The target is a DUF234 domain-containing protein from Thermococci, and the sequence shown may be just one domain of it.

Target sequence: MRFSMFSQKLTPREFIRKAIDEKLPRHVEGFIERLLAKAYGLRPVKVELPDLELDVALQGFKRLELVGEVKWRKGIKASEIHRIEEKLSRFKCKRVLVVPNERVLERKPDGIEVLTPWELLEIAEESLETSLT

Starting binder: PDYEMVLIRAFLKIIIAMLEGDKKKAMKLLKEARKMLKKYIKEDKDPSHKGFKKSMGEALDIIEDILDNA

Every structure and binding outcome here is a computed prediction, and none comes from an experiment.

Trial 1 is I16M. If we introduce this swap, what we see is much looser predicted binding. In the starting design, which is the current lead, binder I16 sits in the first helix and rests against target P117, W118 and L121. With methionine there, the binder cannot be placed on the target with any confidence. Both side chains are hydrophobic, so shape is the likely issue: compact, branched isoleucine may fit this patch in a way that a longer, more flexible chain cannot.

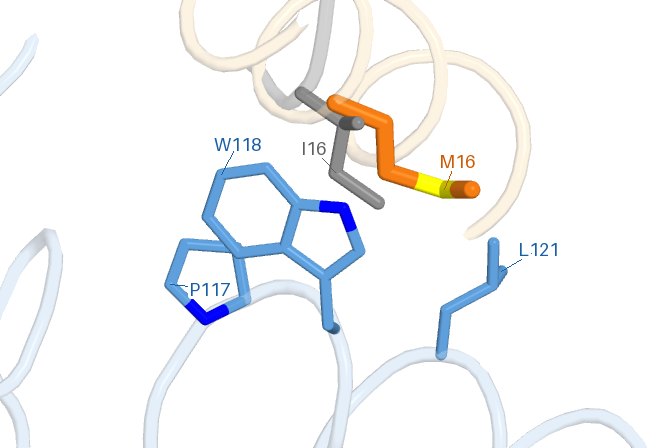
I16M near target P117, W118 and L121, with the variant laid onto the earlier design's pose, the old side chain gray, the new one orange and target residues blue. Each close-up shows one of several predicted models, with close polar atoms joined by dashes; the text goes by what most predictions agree on, which may be fewer bonds.

Trial 2 is R9K/I16M. It seems from the prediction that this variant binds much less strongly than the current lead. Binder R9, also in the first helix, lies along target L121, A124 and L128. Lysine keeps the positive charge, but the variant has no reliable pose from which to read new contacts. I16M already does this alone, so all we learn about R9K is that it offers no rescue.

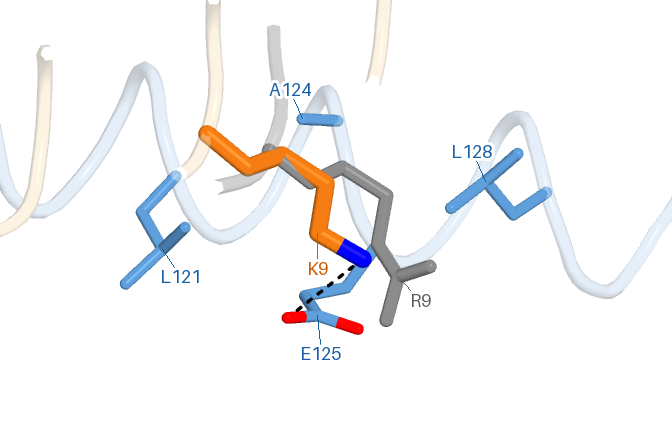
R9K beside target L121, A124, E125 and L128.

Trial 3 is M5A/M18K. If this pair is introduced into the binder, predicted binding stays about the same. In a shifted pose, the small alanine at binder position 5 gives up methionine's contacts with target L35, K38 and A124 and touches L128 instead. Binder K18 keeps the contact M18 has with target I20, adds R17 and forms a salt bridge with target D21. A gain at one end of the first helix may offset a loss at the other, or both swaps may simply be tolerated. The current lead stays.

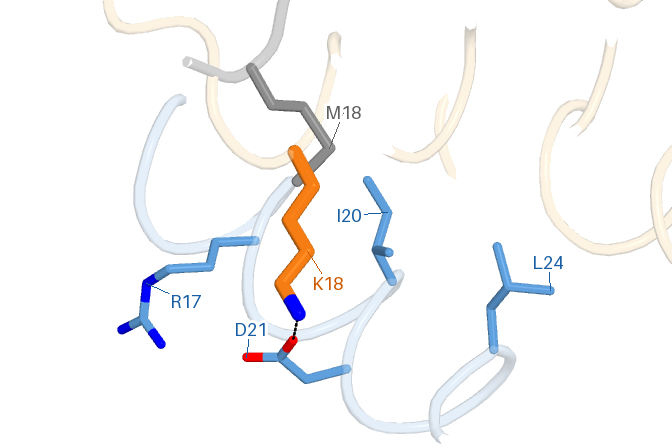
M18K among target R17, I20, D21 and L24.

Trial 4 is I16Q/M18L. Introduced into the current lead, it produces a large loss in predicted binding. No dependable pose emerges, so neither the contacts of binder I16 with target P117, W118 and L121 nor that of binder M18 with target I20 can be followed. Polar glutamine is a plausible misfit for a hydrophobic patch where even methionine fares badly, but this pair does not separate its effect from that of M18L.

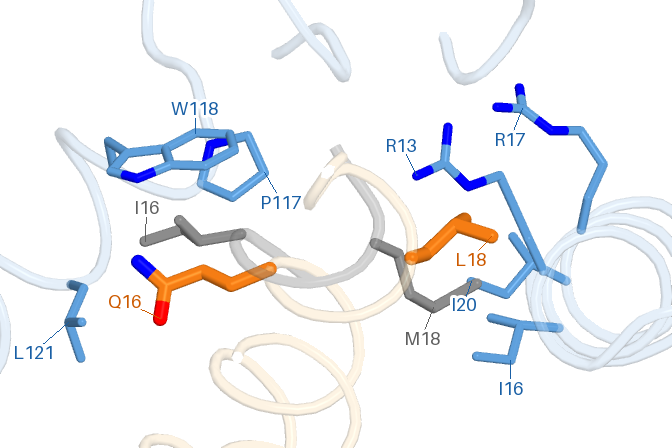
M18L and I16Q with target R13, I16, R17, I20, P117, W118 and L121.

Trial 5 is K25R/S55R. With these swaps, the binder appears in the model to bind just as tightly. Binder position 25, in the second helix, has no lasting contact with the target as either residue. Binder S55, in the third helix, only grazes target H27, and arginine finds no regular partner. The pose moves, and binder K13 gains a salt bridge to target E125, while binder I15 and I62 lose target L24 and I20, respectively. Neither swap is kept.

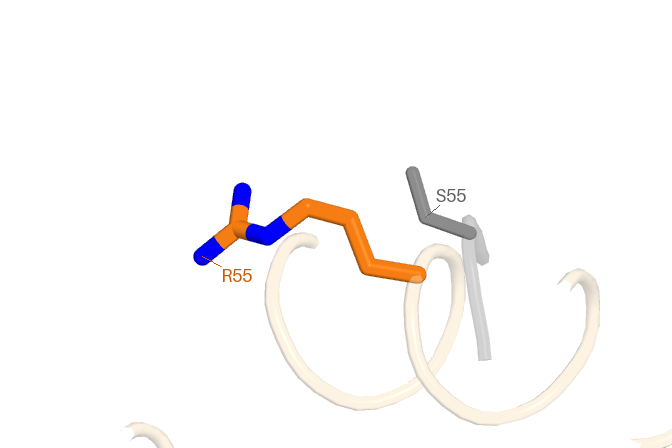
S55R, with the old binder laid onto the new pose and no target residue near enough to draw.

Trial 6 is L7V/K39R. If we introduce this pair, what we see is tighter predicted binding. Neither binder position 7, in the first helix, nor 39, in the second, makes sustained contact with the target before or after. The changes appear elsewhere: binder E20 now leans against target W118 and hydrogen-bonds to it, while binder I15 and I62 let go of target L24 and I20. The swaps may subtly alter how the binder's helices sit together, though the contacts do not show how, or which swap matters. Both are carried forward in the current lead.

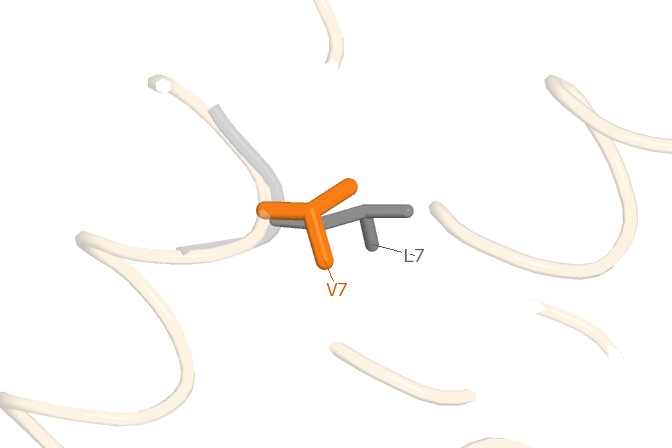
L7V, with no target residue close enough to show.

Trial 7 is E20V. It seems that this variant is predicted to bind far less strongly than the current lead. Glutamate at the end of the binder's first helix offers target W118 both a surface to rest on and a hydrogen-bond acceptor. Valine loses these contacts and makes only a backbone hydrogen bond to target R13. The pose shifts, and new contacts, including binder V7 with target F31, do not make up the difference. This position probably needs the reach or polarity that valine lacks.

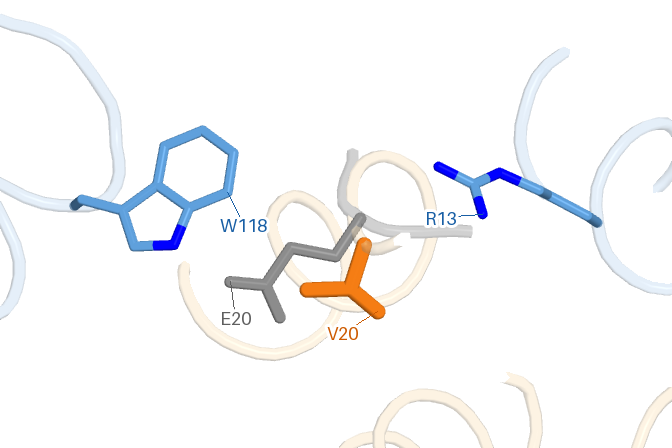
E20V with target R13 and W118.

Trial 8 is E4D/N69G. If these swaps are introduced, binding is expected to weaken sharply. Binder E4 lies against target R34 and K38 and forms salt bridges with both. Aspartate has the same charge but is one carbon shorter, and it retains only a touch on K38, with no salt bridge. At the end of the binder's third helix, glycine removes the contact of N69 with target F15. The pose also moves, parting binder L19 from target P100 and binder E20 from W118. Either swap could be responsible, and the current lead stands.

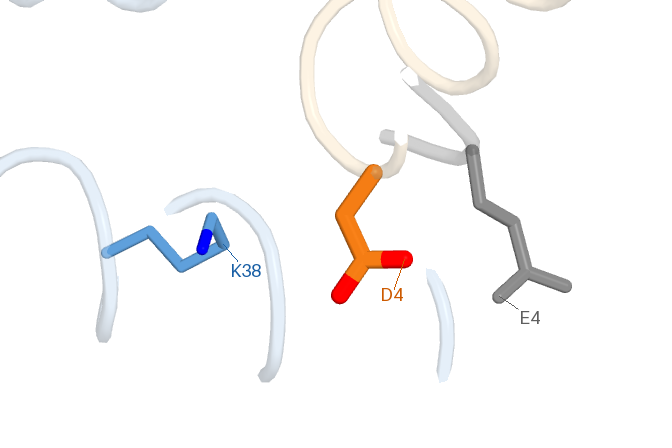
E4D near target K38, with the old binder laid onto the new pose.

Trial 9 is V6I. Introduced into the current lead, it produces no net change in predicted binding. Binder V6, early in the first helix, just brushes target L128, and isoleucine does the same. The extra carbon apparently buries little additional surface, and the swap is not kept.

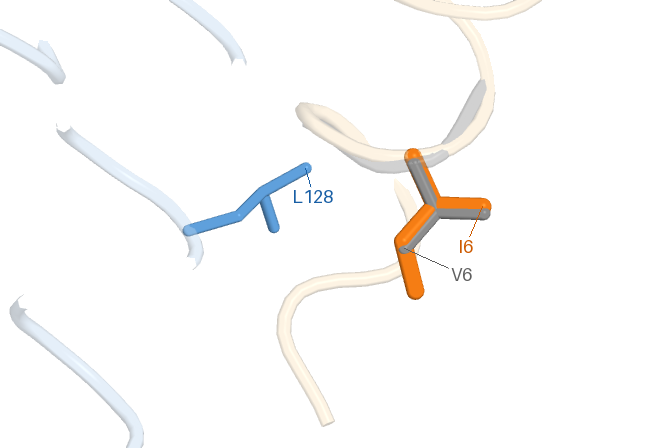
V6I beside target L128.

Trial 10 is M5L/L19V. With this pair, the binder appears in the prediction to bind much less tightly. Leucine at binder position 5 keeps target K38 and L128 and picks up S127, but loses L35 and A124. Binder L19 spans target P100, P117 and W118, whereas the shorter valine reaches only W118. In the shifted pose, neighboring binder E20 also loses its hold on W118. Because alanine at position 5 is tolerated in trial 3, suspicion leans toward L19V, although neither swap is tested alone.

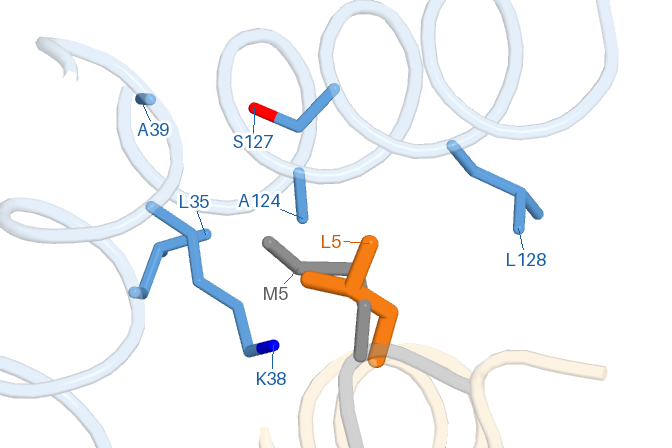
M5L among target L35, K38, A39, A124, S127 and L128.

Trial 11 is I16M/K23W. If we introduce these swaps, what we see is much looser modelled binding. This time the contacts of binder M16 can be read: it keeps target W118 but loses P117 and L121. In the binder's second helix, W23 preserves the lysine's contact with target R13 and adds P12. Further away, binder E4, M5 and R9 lose their packing against target R34, L35 and L121, respectively. The result agrees with the idea that methionine seats the first helix poorly, while the share due to K23W is unknown.

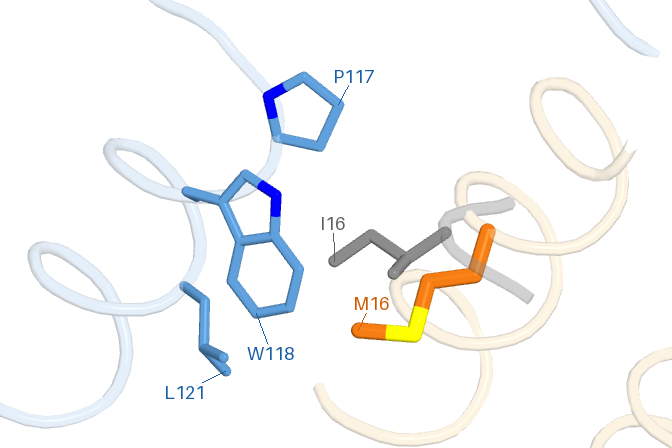
I16M against target P117, W118 and L121.

Trial 12 is K25R. It seems that this variant has about the same predicted affinity as the current lead. Neither lysine nor arginine at binder position 25 engages the target consistently. An exchange that preserves charge away from the interface would be expected to do little, and it is left behind.

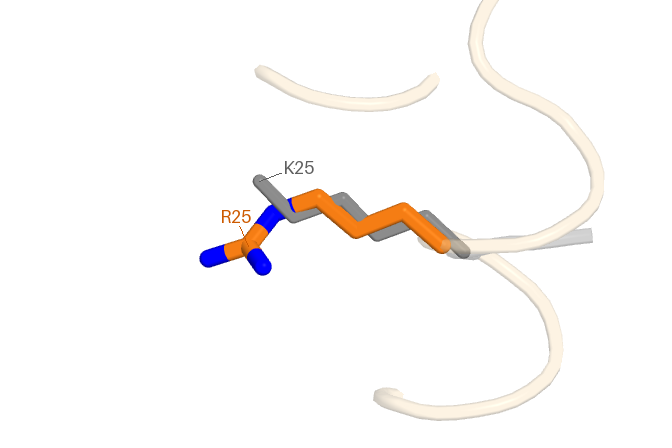
K25R, with no target residue within drawing range.

Trial 13 is E58R/I62A. If this pair is introduced into the binder, computed binding stays about the same. Both positions are in the third helix. Binder E58 rests against target H27, which arginine only skims. Binder I62 contacts target K23 and L24, and alanine trades these for H27. Meanwhile, binder K23 and M27 gain contact with target F15. Since a charge reversal and a much smaller side chain pass together, this part of the interface looks adaptable. The current lead is unchanged.

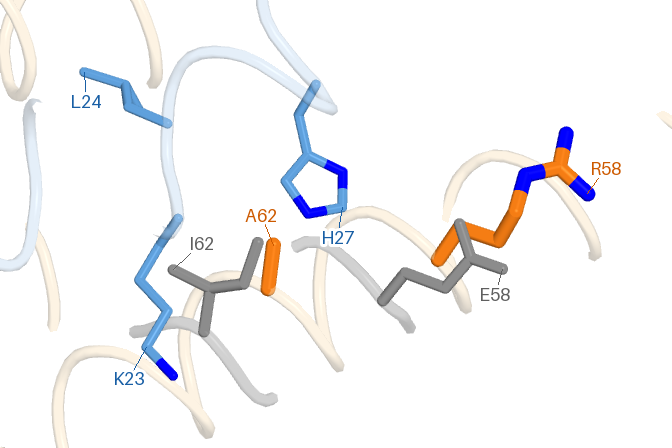
I62A and E58R with target K23, L24 and H27.

Trial 14 is V6I/M36H. Introduced into the current lead, it produces a gain in predicted binding. Binder I6 still only brushes target L128, and position 36, in the second helix, has no persistent target contact as methionine or histidine. Binder F52 newly meets target R34. V6I alone makes no difference to the same design in trial 9, which points to M36H or to the combination. The effect is presumably indirect, and the contacts do little to explain it. Both swaps join the current lead.

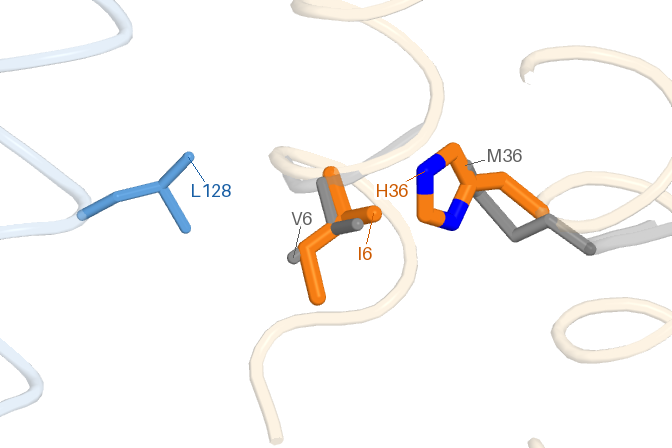
V6I and M36H, with target L128 drawn.

Trial 15 is M27K. With this swap, the binder appears in the model to bind more tightly. Binder M27, in the second helix, makes glancing contact with target I16, and lysine has no regular partner. Elsewhere, binder M5 gains target A39, I6 settles against L128 and F11 reaches V28. In exchange, binder L19 loses target P117 and binder S55 loses a hydrogen bond to H27. A charged residue may suit this marginal site better than a hydrophobic one, allowing the first helix to sit more closely. M27K enters the current lead.

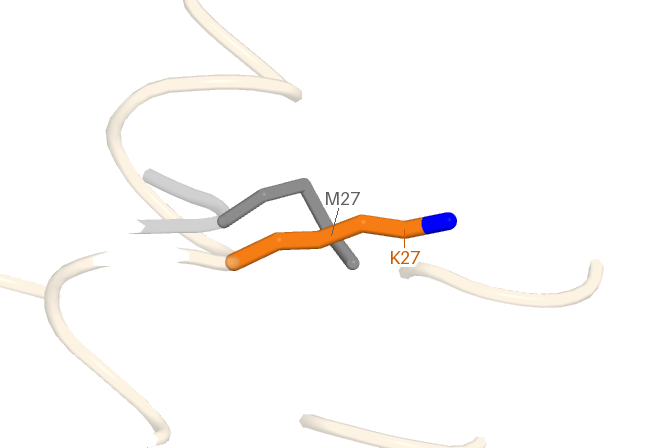
M27K, with the old binder laid onto the new pose and no target residue near enough to appear.

Trial 16 is F11V/K13F. If we introduce this pair, what we see is far looser predicted binding. The ring of binder F11, midway along the first helix, lies against target V28 and F31, while valine hardly reaches F31. Binder position 13 touches target L121 as either lysine or phenylalanine. The pose shifts, and binder M5, I6 and R9 lose target A39, L128 and L121, respectively. Removing a large aromatic side chain from a hydrophobic surface is a natural explanation, but K13F may also contribute.

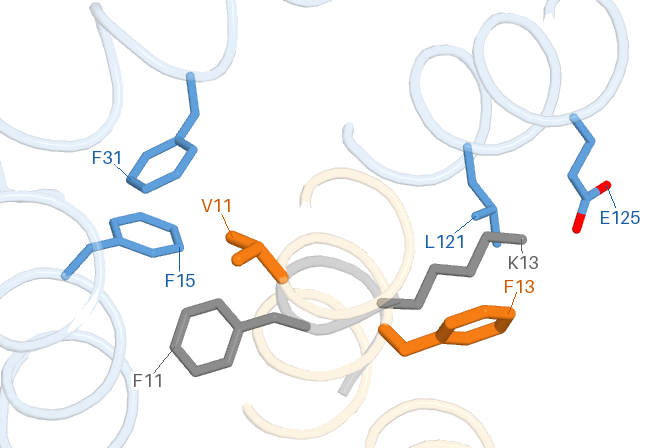
F11V and K13F with target F15, F31, L121 and E125, the old binder laid onto the new pose.

Trial 17 is K13P/E58S. It seems that this variant is predicted to bind less strongly than the current lead. The direct contacts survive: binder P13 still touches target L121, and binder S58 hydrogen-bonds to target H27 as glutamate does. Around target F31, however, binder S55 and A59 give way to I8 and L12, and binder F11 loses target V28. Proline lacks the backbone hydrogen-bond donor that a helix relies on, so it may distort the first helix, though its effect is not isolated from that of E58S.

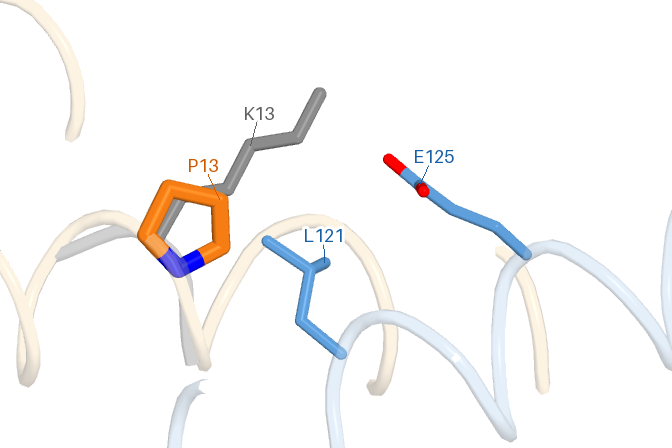
K13P near target L121 and E125.

Trial 18 is S55K. If it is introduced into the binder, predicted binding stays about the same. Binder S55 touches target F31, and the longer lysine keeps that contact while extending to H27. Together with the neutral result for the pair containing S55R, this suggests a position with room for a long side chain but little to gain from one. The swap is not kept.

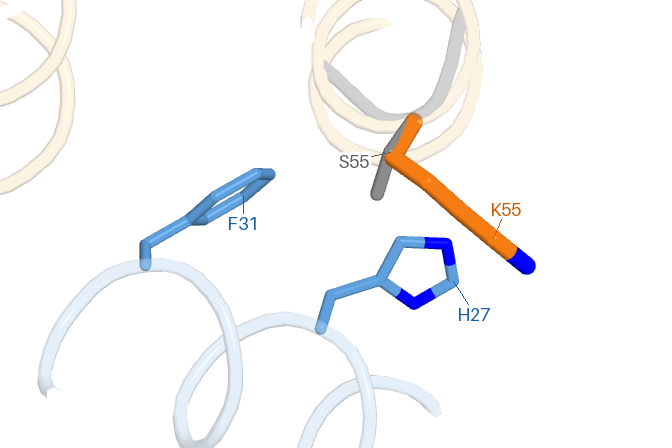
S55K beside target H27 and F31.

The best design overall is the one reached in trial 15, carrying V6I/L7V/M27K/M36H/K39R. It has a confidently modelled interface and is predicted to bind far better than the starting design.

Final binder: PDYEMIVIRAFLKIIIAMLEGDKKKAKKLLKEARKHLKRYIKEDKDPSHKGFKKSMGEALDIIEDILDNA

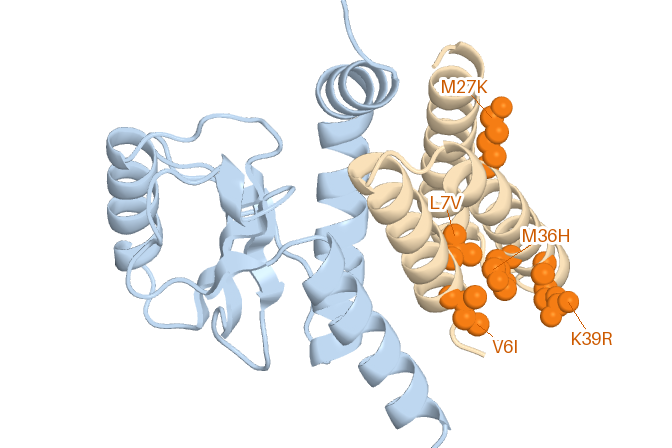
The whole final complex, with the target pale blue, the binder pale orange and the side chains that differ from the start as orange spheres.

For this target, the predictions favor a first helix that lays hydrophobic side chains along the target's helices. The clearest preferences are branched isoleucine at binder position 16, against target P117, W118 and L121, and glutamate over valine at binder position 20, beside W118. Evidence from paired swaps also supports keeping an aromatic F11 against target V28 and F31, a full-length L19 by W118, and an E4 long enough to form salt bridges with target R34 and K38. Binder I8, L12 and I15 complete the hydrophobic face but are untested. In the final model, binder R9 adds a salt bridge to target E125.

The binder's third helix covers target F15, K23, L24, H27 and F31 and appears more forgiving at binder positions 55, 58 and 62. The predictions argue against methionine at binder position 16 and valine at 20. With less certainty, they also disfavor glutamine at 16, shorter side chains at 4, 11, 19 or 69, and proline within the first helix. They favor preserving the central contacts and tuning the residues at their edges or away from the target, as with lysine at binder position 27, since every predicted gain comes from positions that touch the target lightly or not at all.